The surface this nanobody covers on its target, an endonuclease, is made up of a helix, the loop that follows it, and parts of neighboring strands and loops. All effects on binding described here are estimated from modeled structures, and neither the structures nor the effects have been tested experimentally.

Target sequence: MKIVWHSLPDFPDYEINRMGQIRRKSTGRVLKPFDDRRGYLRVSLNGKNVKVHILVAKMFVPNPHGYPIVDHKKGNKHDNRASQLEWCTIAENTRRAHALGLYPPPQEER

Starting nanobody: QVQLQESGGGLVQPGGSLRLSCSASGSISSIFQLGWYRQALGKQRELVANILLAGVKNYIDSVKGRFTISRDNAKNMVYLQMNSLKPEDTAVYFCNAMDREGDDSDNVYPYWGQGTQVTVSS

Predicted structure:
């Protein structure tokens, strides 16, 4: 599979691909994400800390039903490939986390 | 927040073209997904096309190669160029925007226009 890099429109010095990698355009240097307190990976773009999975989903993952949450299909918060992300409801996110053994769900509806 | 107004619908013969426009009342530059949906008589509303924040475009199979979505953030406009129209494209077409609040919100807030009728018949 060929890796295609796309410019980030709000961060034109940076590019992103469907594998969840972000690089500075001028040097080709792939950024090293850091883990936040909740297990999500972030990168610093022009001084702003941005969640990698949100960037990937906004760029590559269509949301035709208007679902509110980006979720990792297999619960691995470090796997930010577009193929591993989906938009889902709060209820679906909670059910998937429970089925994967990640944590007990509170019952919250939107 | 954002209010959406469609225009450009009408009656056209098979094989014809129409360009739908959607005017937004506020900035669309932070809106990560903009789209066109359609609803034929007696059917559920379905996605036609969307355009993501980086300009990545997605289409349902039945319109690929015939329809082109675009966005103009400076003018707060979304467009759908519809070529090679078929009777099956007859529907009310709705502009849609999916918006998020800040880094810490996973919630999507959908906004809809009122719709514009497209009729393809001989």

Residues are numbered sequentially along each chain, not by an antibody scheme. Mutations are always in the binder, and each mutant is compared with the parent sequence, meaning the best design so far.

## Mutant 1: L52E

L52E puts a charge in place of Leu52 in CDR2. The starting design has no reliable placement on the target, so the leucine has no assignable contacts. The complex bearing L52E is predicted to be looser, and the mutation is dropped. The mutant cannot be placed either, leaving no structural explanation.

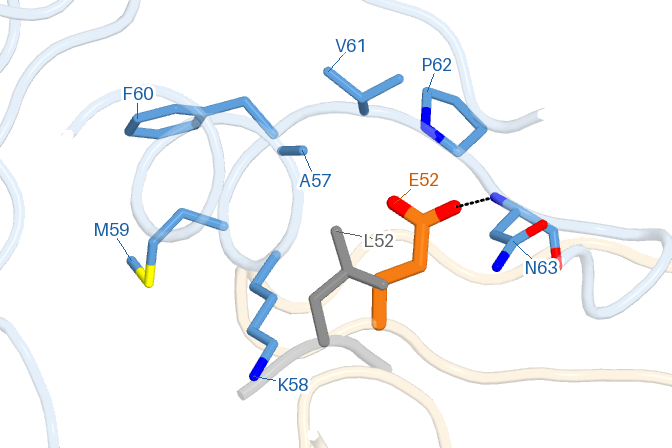
L52E, with the old side chain in gray, the new one in orange, and target residues Ala57 through Asn63 in blue. In every panel, a dashed line is a polar contact in that particular model; the text counts only contacts that most of the models share.

## Mutant 2: I28T

I28T replaces Ile28 in CDR1, whose contacts are likewise undefined, with a smaller, polar threonine. The prediction is a better binder, and this becomes the parent sequence. The nanobody now adopts a defined pose, but Thr28 makes no consistent contact with the target, so the benefit may be indirect.

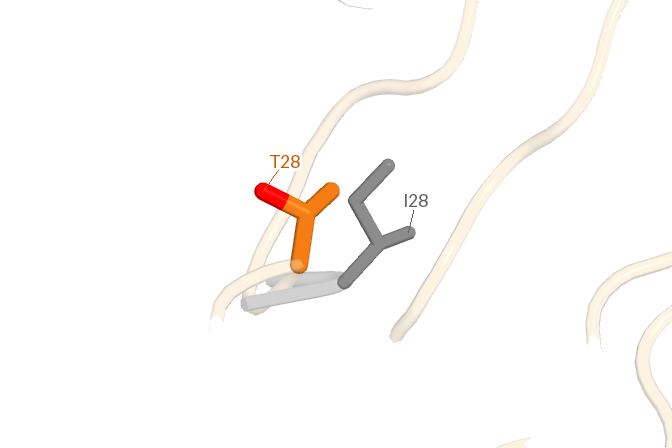
I28T, with no target residue near enough to draw.

## Mutant 3: L52I

L52I changes the branching of Leu52, which now lies against target Phe60, Val61 and Pro62, where the helix runs into the loop. The mutation is predicted to destabilize the complex greatly and is discarded. The defined pose is lost. Since both side chains are hydrophobic and equal in size, shape probably matters here.

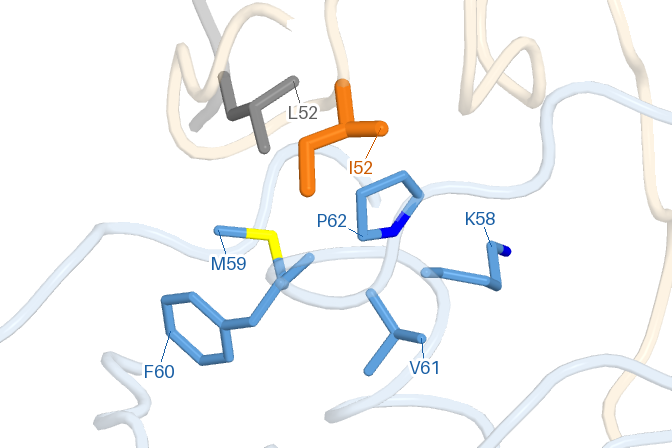
L52I beside target residues Lys58 through Pro62.

## Mutant 4: A54W

A54W enlarges Ala54 in CDR2, which nestles against target His6, Met59 and Phe60 and shares a backbone-to-backbone hydrogen bond with that methionine. The modeled complex is far looser than with the parent sequence, so alanine stays. No reliable pose remains, plausibly because an indole cannot fit where the backbones approach so closely.

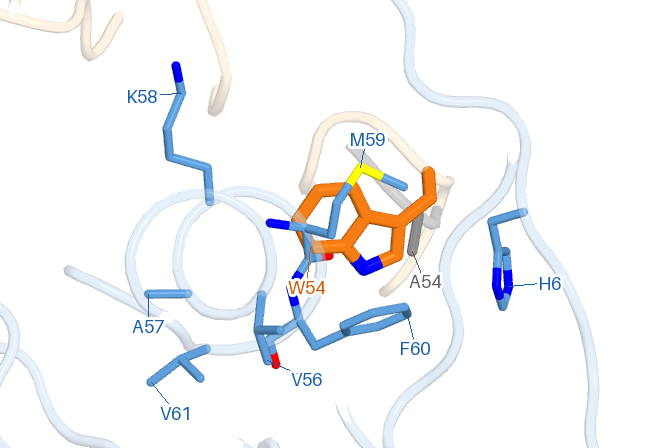
A54W laid onto the earlier design's pose, near target His6, Met59 and Phe60.

## Mutant 5: A54T and R100L

A54T adds a branched side chain at the same site, while R100L replaces Arg100 in CDR3. The arginine rests on target Ile54, Lys58 and Trp87, and its backbone hydrogen-bonds to that lysine. Together they give a much worse predicted binder, and neither is kept. The pose becomes uncertain. Crowding by threonine is plausible, but its effect cannot be separated from the leucine's.

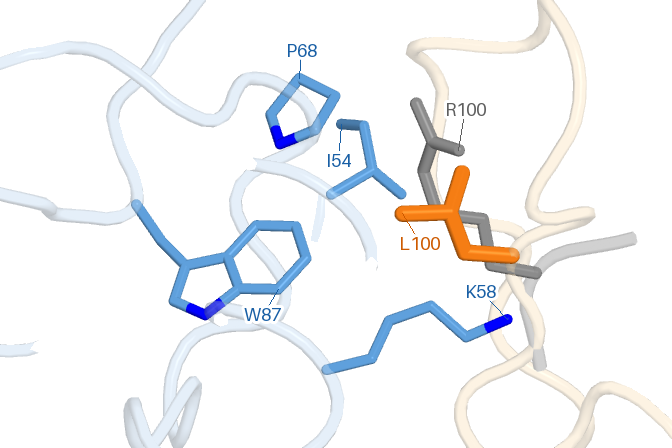
R100L among target Ile54, Lys58, Pro68 and Trp87.

## Mutant 6: R100M

R100M alone offers target Ile54, Lys58 and Trp87 a flexible, neutral methionine in place of the arginine. This is predicted to stabilize the complex and is carried forward. Met100 keeps the same partners and the backbone hydrogen bond. A reasonable inference is that it preserves the nonpolar packing while removing a positive charge beside the target's lysine.

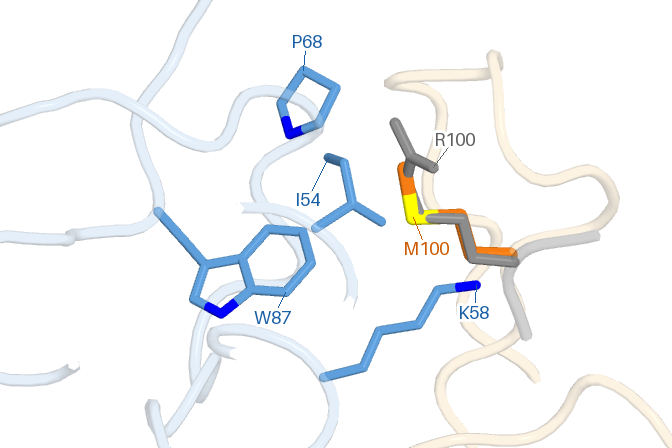
R100M among target Ile54, Lys58, Pro68 and Trp87.

## Mutant 7: N58S

N58S shortens Asn58 in CDR2, which leans on target Pro62. The resulting complex is expected to be looser, and the parent sequence stands. Ser58 only grazes the proline, suggesting that it is too short to cover the ring.

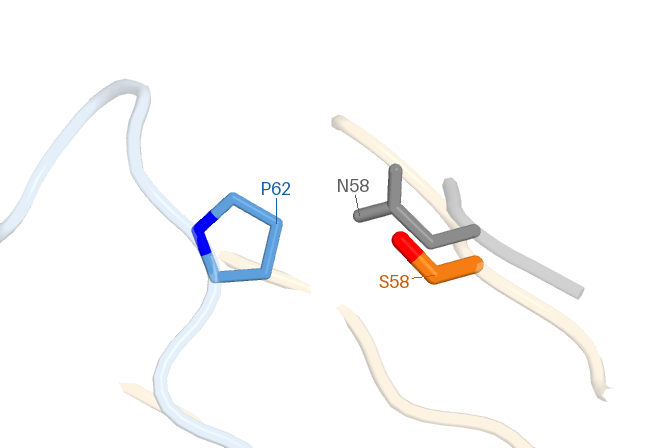
N58S next to target Pro62.

## Mutant 8: S29Q

S29Q lengthens Ser29 in CDR1, which just brushes target Asp10. The prediction is essentially no change in binding, and serine stays. Gln29 makes the same marginal contact, as might be expected at the rim of an interface. Elsewhere, binder Asp103 loses touch with target Val50.

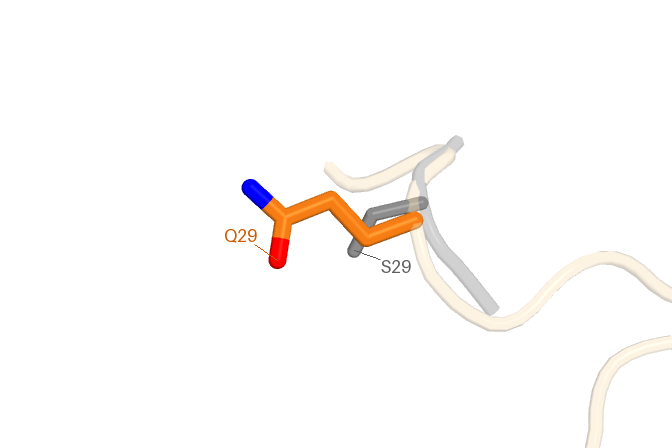
S29Q, with no target residue close enough to be shown.

## Mutant 9: A54F

A54F introduces a phenyl ring where Ala54 meets target His6, Met59 and Phe60. The computed effect is a strong destabilization, and the mutation is rejected. As with tryptophan, the nanobody has no dependable placement, which again suggests too little room for a large side chain.

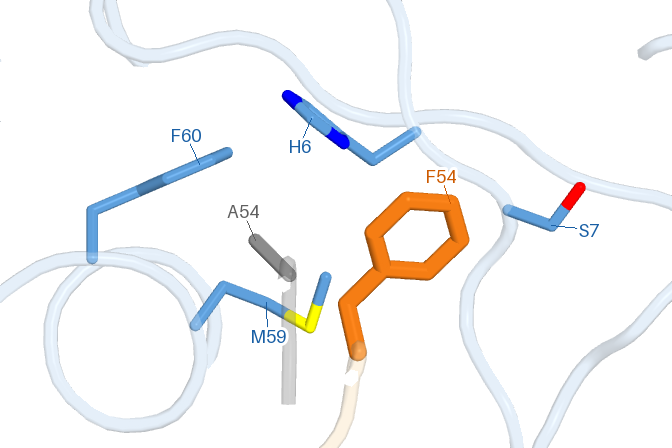
A54F near target His6, Ser7, Met59 and Phe60.

## Mutant 10: D106Y

D106Y puts an aromatic residue in place of Asp106 in CDR3, which contacts target Ile69. The predicted complex is about as tight as before, so the mutation is not retained. Tyr106 lies against target Ile69 and Ile90 and forms a main-chain hydrogen bond with target Pro68, while binder Asp103 leaves target Val50. The added contacts apparently bring no net benefit.

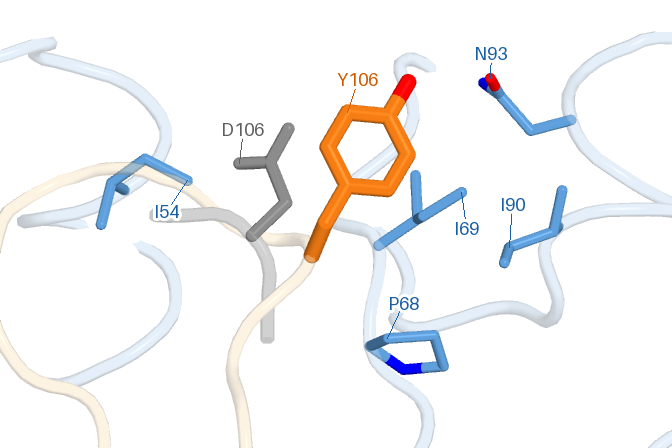
D106Y with nearby target residues, including Pro68, Ile69 and Ile90.

## Mutant 11: D103E

D103E adds a methylene to Asp103 in CDR3, which sits against target Val50. Predicted binding is about the same, and aspartate stays. Glu103 still reaches the valine, although binder Asn58 loses its contact with target Pro62. Either acidic side chain seems to serve here.

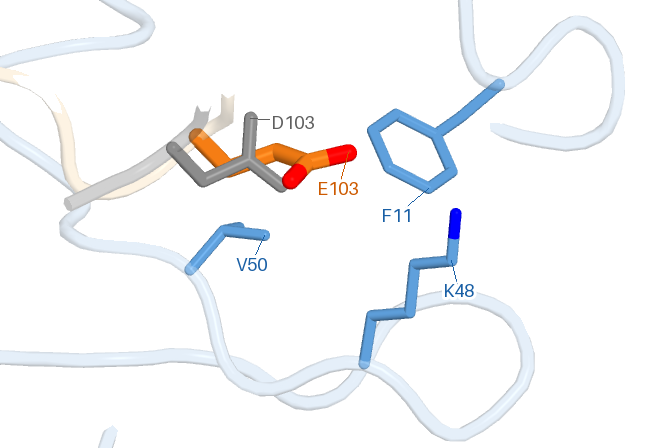
D103E near target Phe11, Lys48 and Val50.

## Mutant 12: L52I and L53M

L52I and L53M alter adjacent CDR2 leucines. Leu52 covers target Met59 through Pro62, and Leu53 touches target Pro9, Lys58 and Met59. The pair is predicted to destabilize the complex severely and is discarded. No clear pose survives. L52I did this alone in an earlier parent sequence, so it may be sufficient, and the effect of L53M remains unknown.

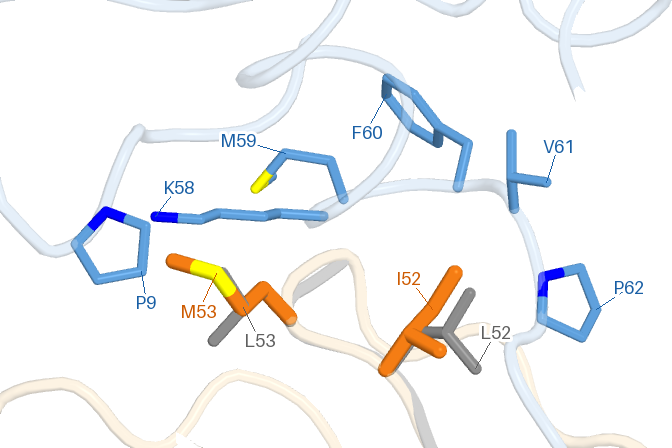
L52I and L53M laid onto the earlier design's pose, with target Pro9 and Lys58 through Pro62.

## Mutant 13: N58L

N58L exchanges the asparagine on target Pro62 for a nonpolar residue of similar shape. The complex bearing it is predicted to be tighter, and the mutation joins the parent sequence. Leu58 spans target Pro62 and Pro64, whose hydrocarbon rings probably suit leucine better than they suit an amide or a short serine.

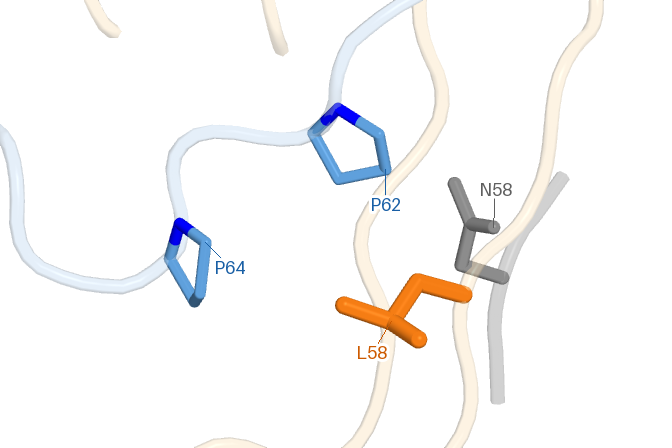
N58L beside target Pro62 and Pro64.

## Mutant 14: L58Y

L58Y replaces the new leucine on target Pro62 and Pro64 with tyrosine. The prediction is a far worse binder, so leucine stays. Tyr58 makes only glancing contact with target Pro62 and none with Pro64. Aromatic rings often stack well on proline, but this one may be too long and rigid for the local geometry.

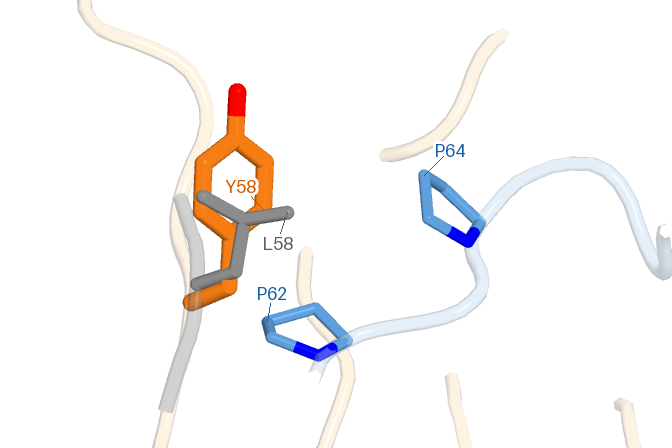
L58Y beside target Pro62 and Pro64.

## Mutant 15: V56Q

V56Q puts a longer, polar side chain in place of Val56 in CDR2, which rests against target Phe60. It destabilizes the modeled complex and is dropped. Gln56 hydrogen-bonds to target Arg18 instead of covering the phenylalanine, and binder Leu52 loses contact with target Met59. The new bond probably does not repay the lost hydrophobic packing.

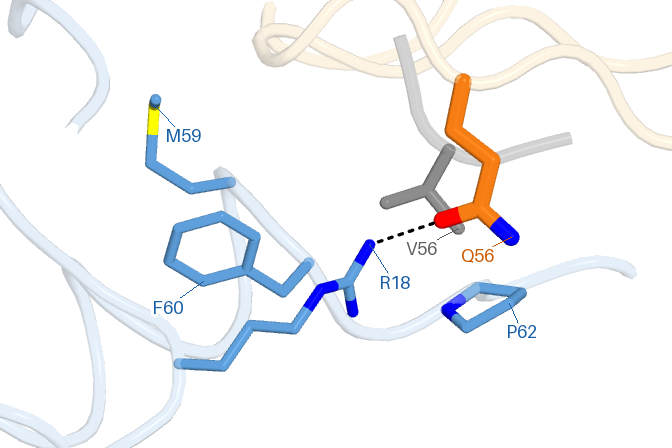
V56Q with target Arg18, Met59, Phe60 and Pro62.

## Mutant 16: M98L and D99T

M98L and D99T change neighbors in CDR3. Met98 touches target Gly66, while Asp99 has no persistent partner on the target. The complex with both mutations is predicted to be tighter, and both are carried forward.

Leu98 reaches target Asn63 as well as Gly66, and Thr99 still has no regular contact. Binder Met100 gives up its backbone hydrogen bond to target Lys58, and binder Val108 leaves target Gly66. Leucine may fit the loop better, or removing the aspartate's charge may help, but neither mutation can be credited alone.

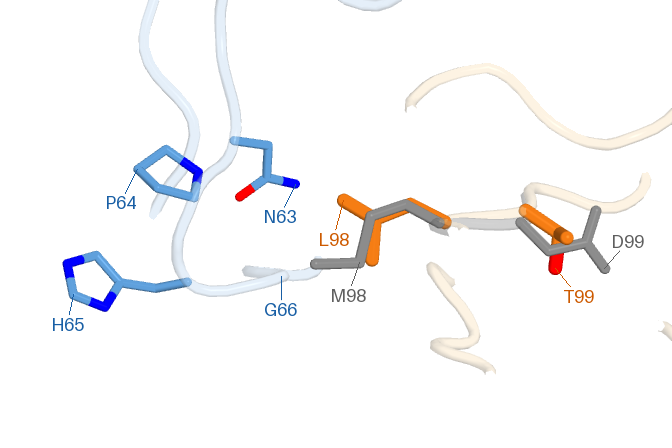
M98L and D99T near target residues Asn63 through Gly66.

## Mutant 17: F32H

F32H substitutes a smaller, more polar ring for Phe32 in CDR1, which lies against target Lys58 and Trp87. The result is a worse predicted binder, and phenylalanine stays. His32 keeps the lysine contact but loses the tryptophan, a likely source of the penalty. CDR2 changes too: Ala54 loses its backbone hydrogen bond with target Met59, and binder Val56 gains contact with target Pro62.

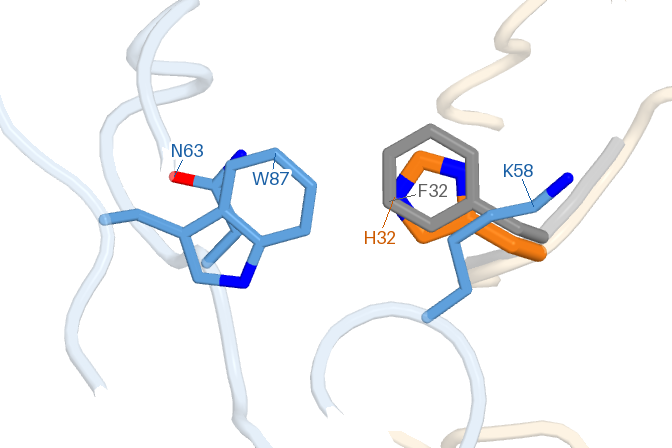
F32H with target Lys58, Asn63 and Trp87.

## Mutant 18: D106Y

D106Y recurs in the current parent sequence, where Asp106 only skims target Pro68 and Ile69. It leaves the computed stability about unchanged and is not adopted. Tyr106 again settles against target Ile69 and Ile90, suggesting that covering this patch with tyrosine adds little.

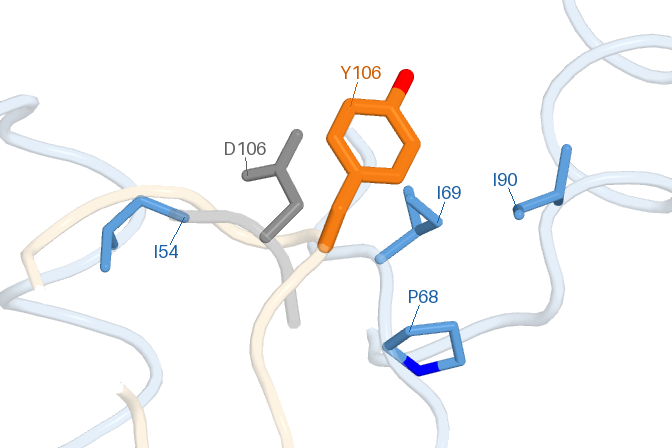
D106Y near target Ile54, Pro68, Ile69 and Ile90.

## Mutant 19: L58N and L98M

L58N and L98M restore the starting residues where Leu58 covers target Pro62 and Pro64 and Leu98 meets target Asn63 and Gly66. The complex is predicted to be far looser, so both leucines stay. Asn58 holds only target Pro62, and Met98 only target Gly66. Binder Val56 also loses target Phe60, and binder Met100 loses target Ile54. The leucines may together help seat the wider interface, though their shares cannot be separated here.

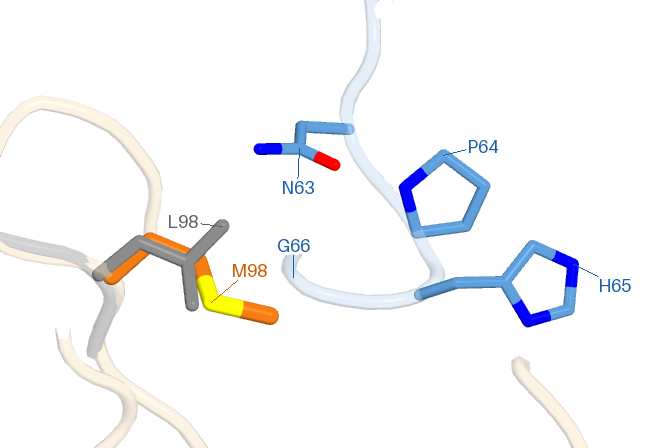
L98M near target residues Asn63 through Gly66.

## The final design and what the target favors

The best design is mutant 16, which carries I28T, N58L, M98L, D99T and R100M. It is predicted to bind far better than the starting nanobody, and its interface is modeled with confidence.

Final nanobody: QVQLQESGGGLVQPGGSLRLSCSASGSTSSIFQLGWYRQALGKQRELVANILLAGVKLYIDSVKGRFTISRDNAKNMVYLQMNSLKPEDTAVYFCNALTMEGDDSDNVYPYWGQGTQVTVSS

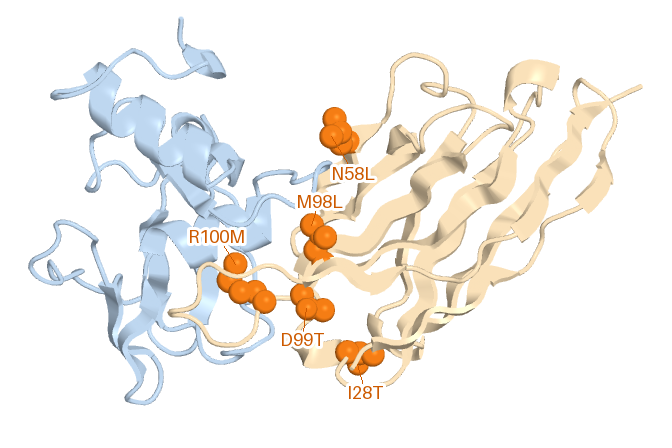
The whole final complex, with the target in pale blue, the binder in pale orange, and side chains that differ from the start as orange spheres.

The predictions favor closely fitted, mostly nonpolar side chains. Around the end of the target helix, at Met59 and Phe60, the binder does best with leucine at 52, a small alanine at 54 that lets the backbones hydrogen-bond, and a hydrophobic valine at 56. Binder Leu53 also packs here but is never varied alone. Over target Lys58 and Trp87, the preferred binder residues are an aromatic Phe32 and a neutral Met100.

Along the target loop, the models favor a medium-sized aliphatic residue, binder Leu58, on the prolines, and they favor binder Leu98 and Thr99 as a pair. Binder Gln33 and Tyr37 hydrogen-bond to this loop's backbone, and binder Leu47 and Val108 add packing, though none of these is varied. Binder Thr28 is favored without any steady contact.

The changes to avoid, by these predictions, are isoleucine or glutamate at binder position 52, bulky rings at 54, serine or tyrosine at 58, and polar replacements such as histidine at 32 or glutamine at 56. The substitutions tried at 29, 103 and 106 make little computed difference, so a close fit along the helix and loop appears to matter more than extra contact at the edges.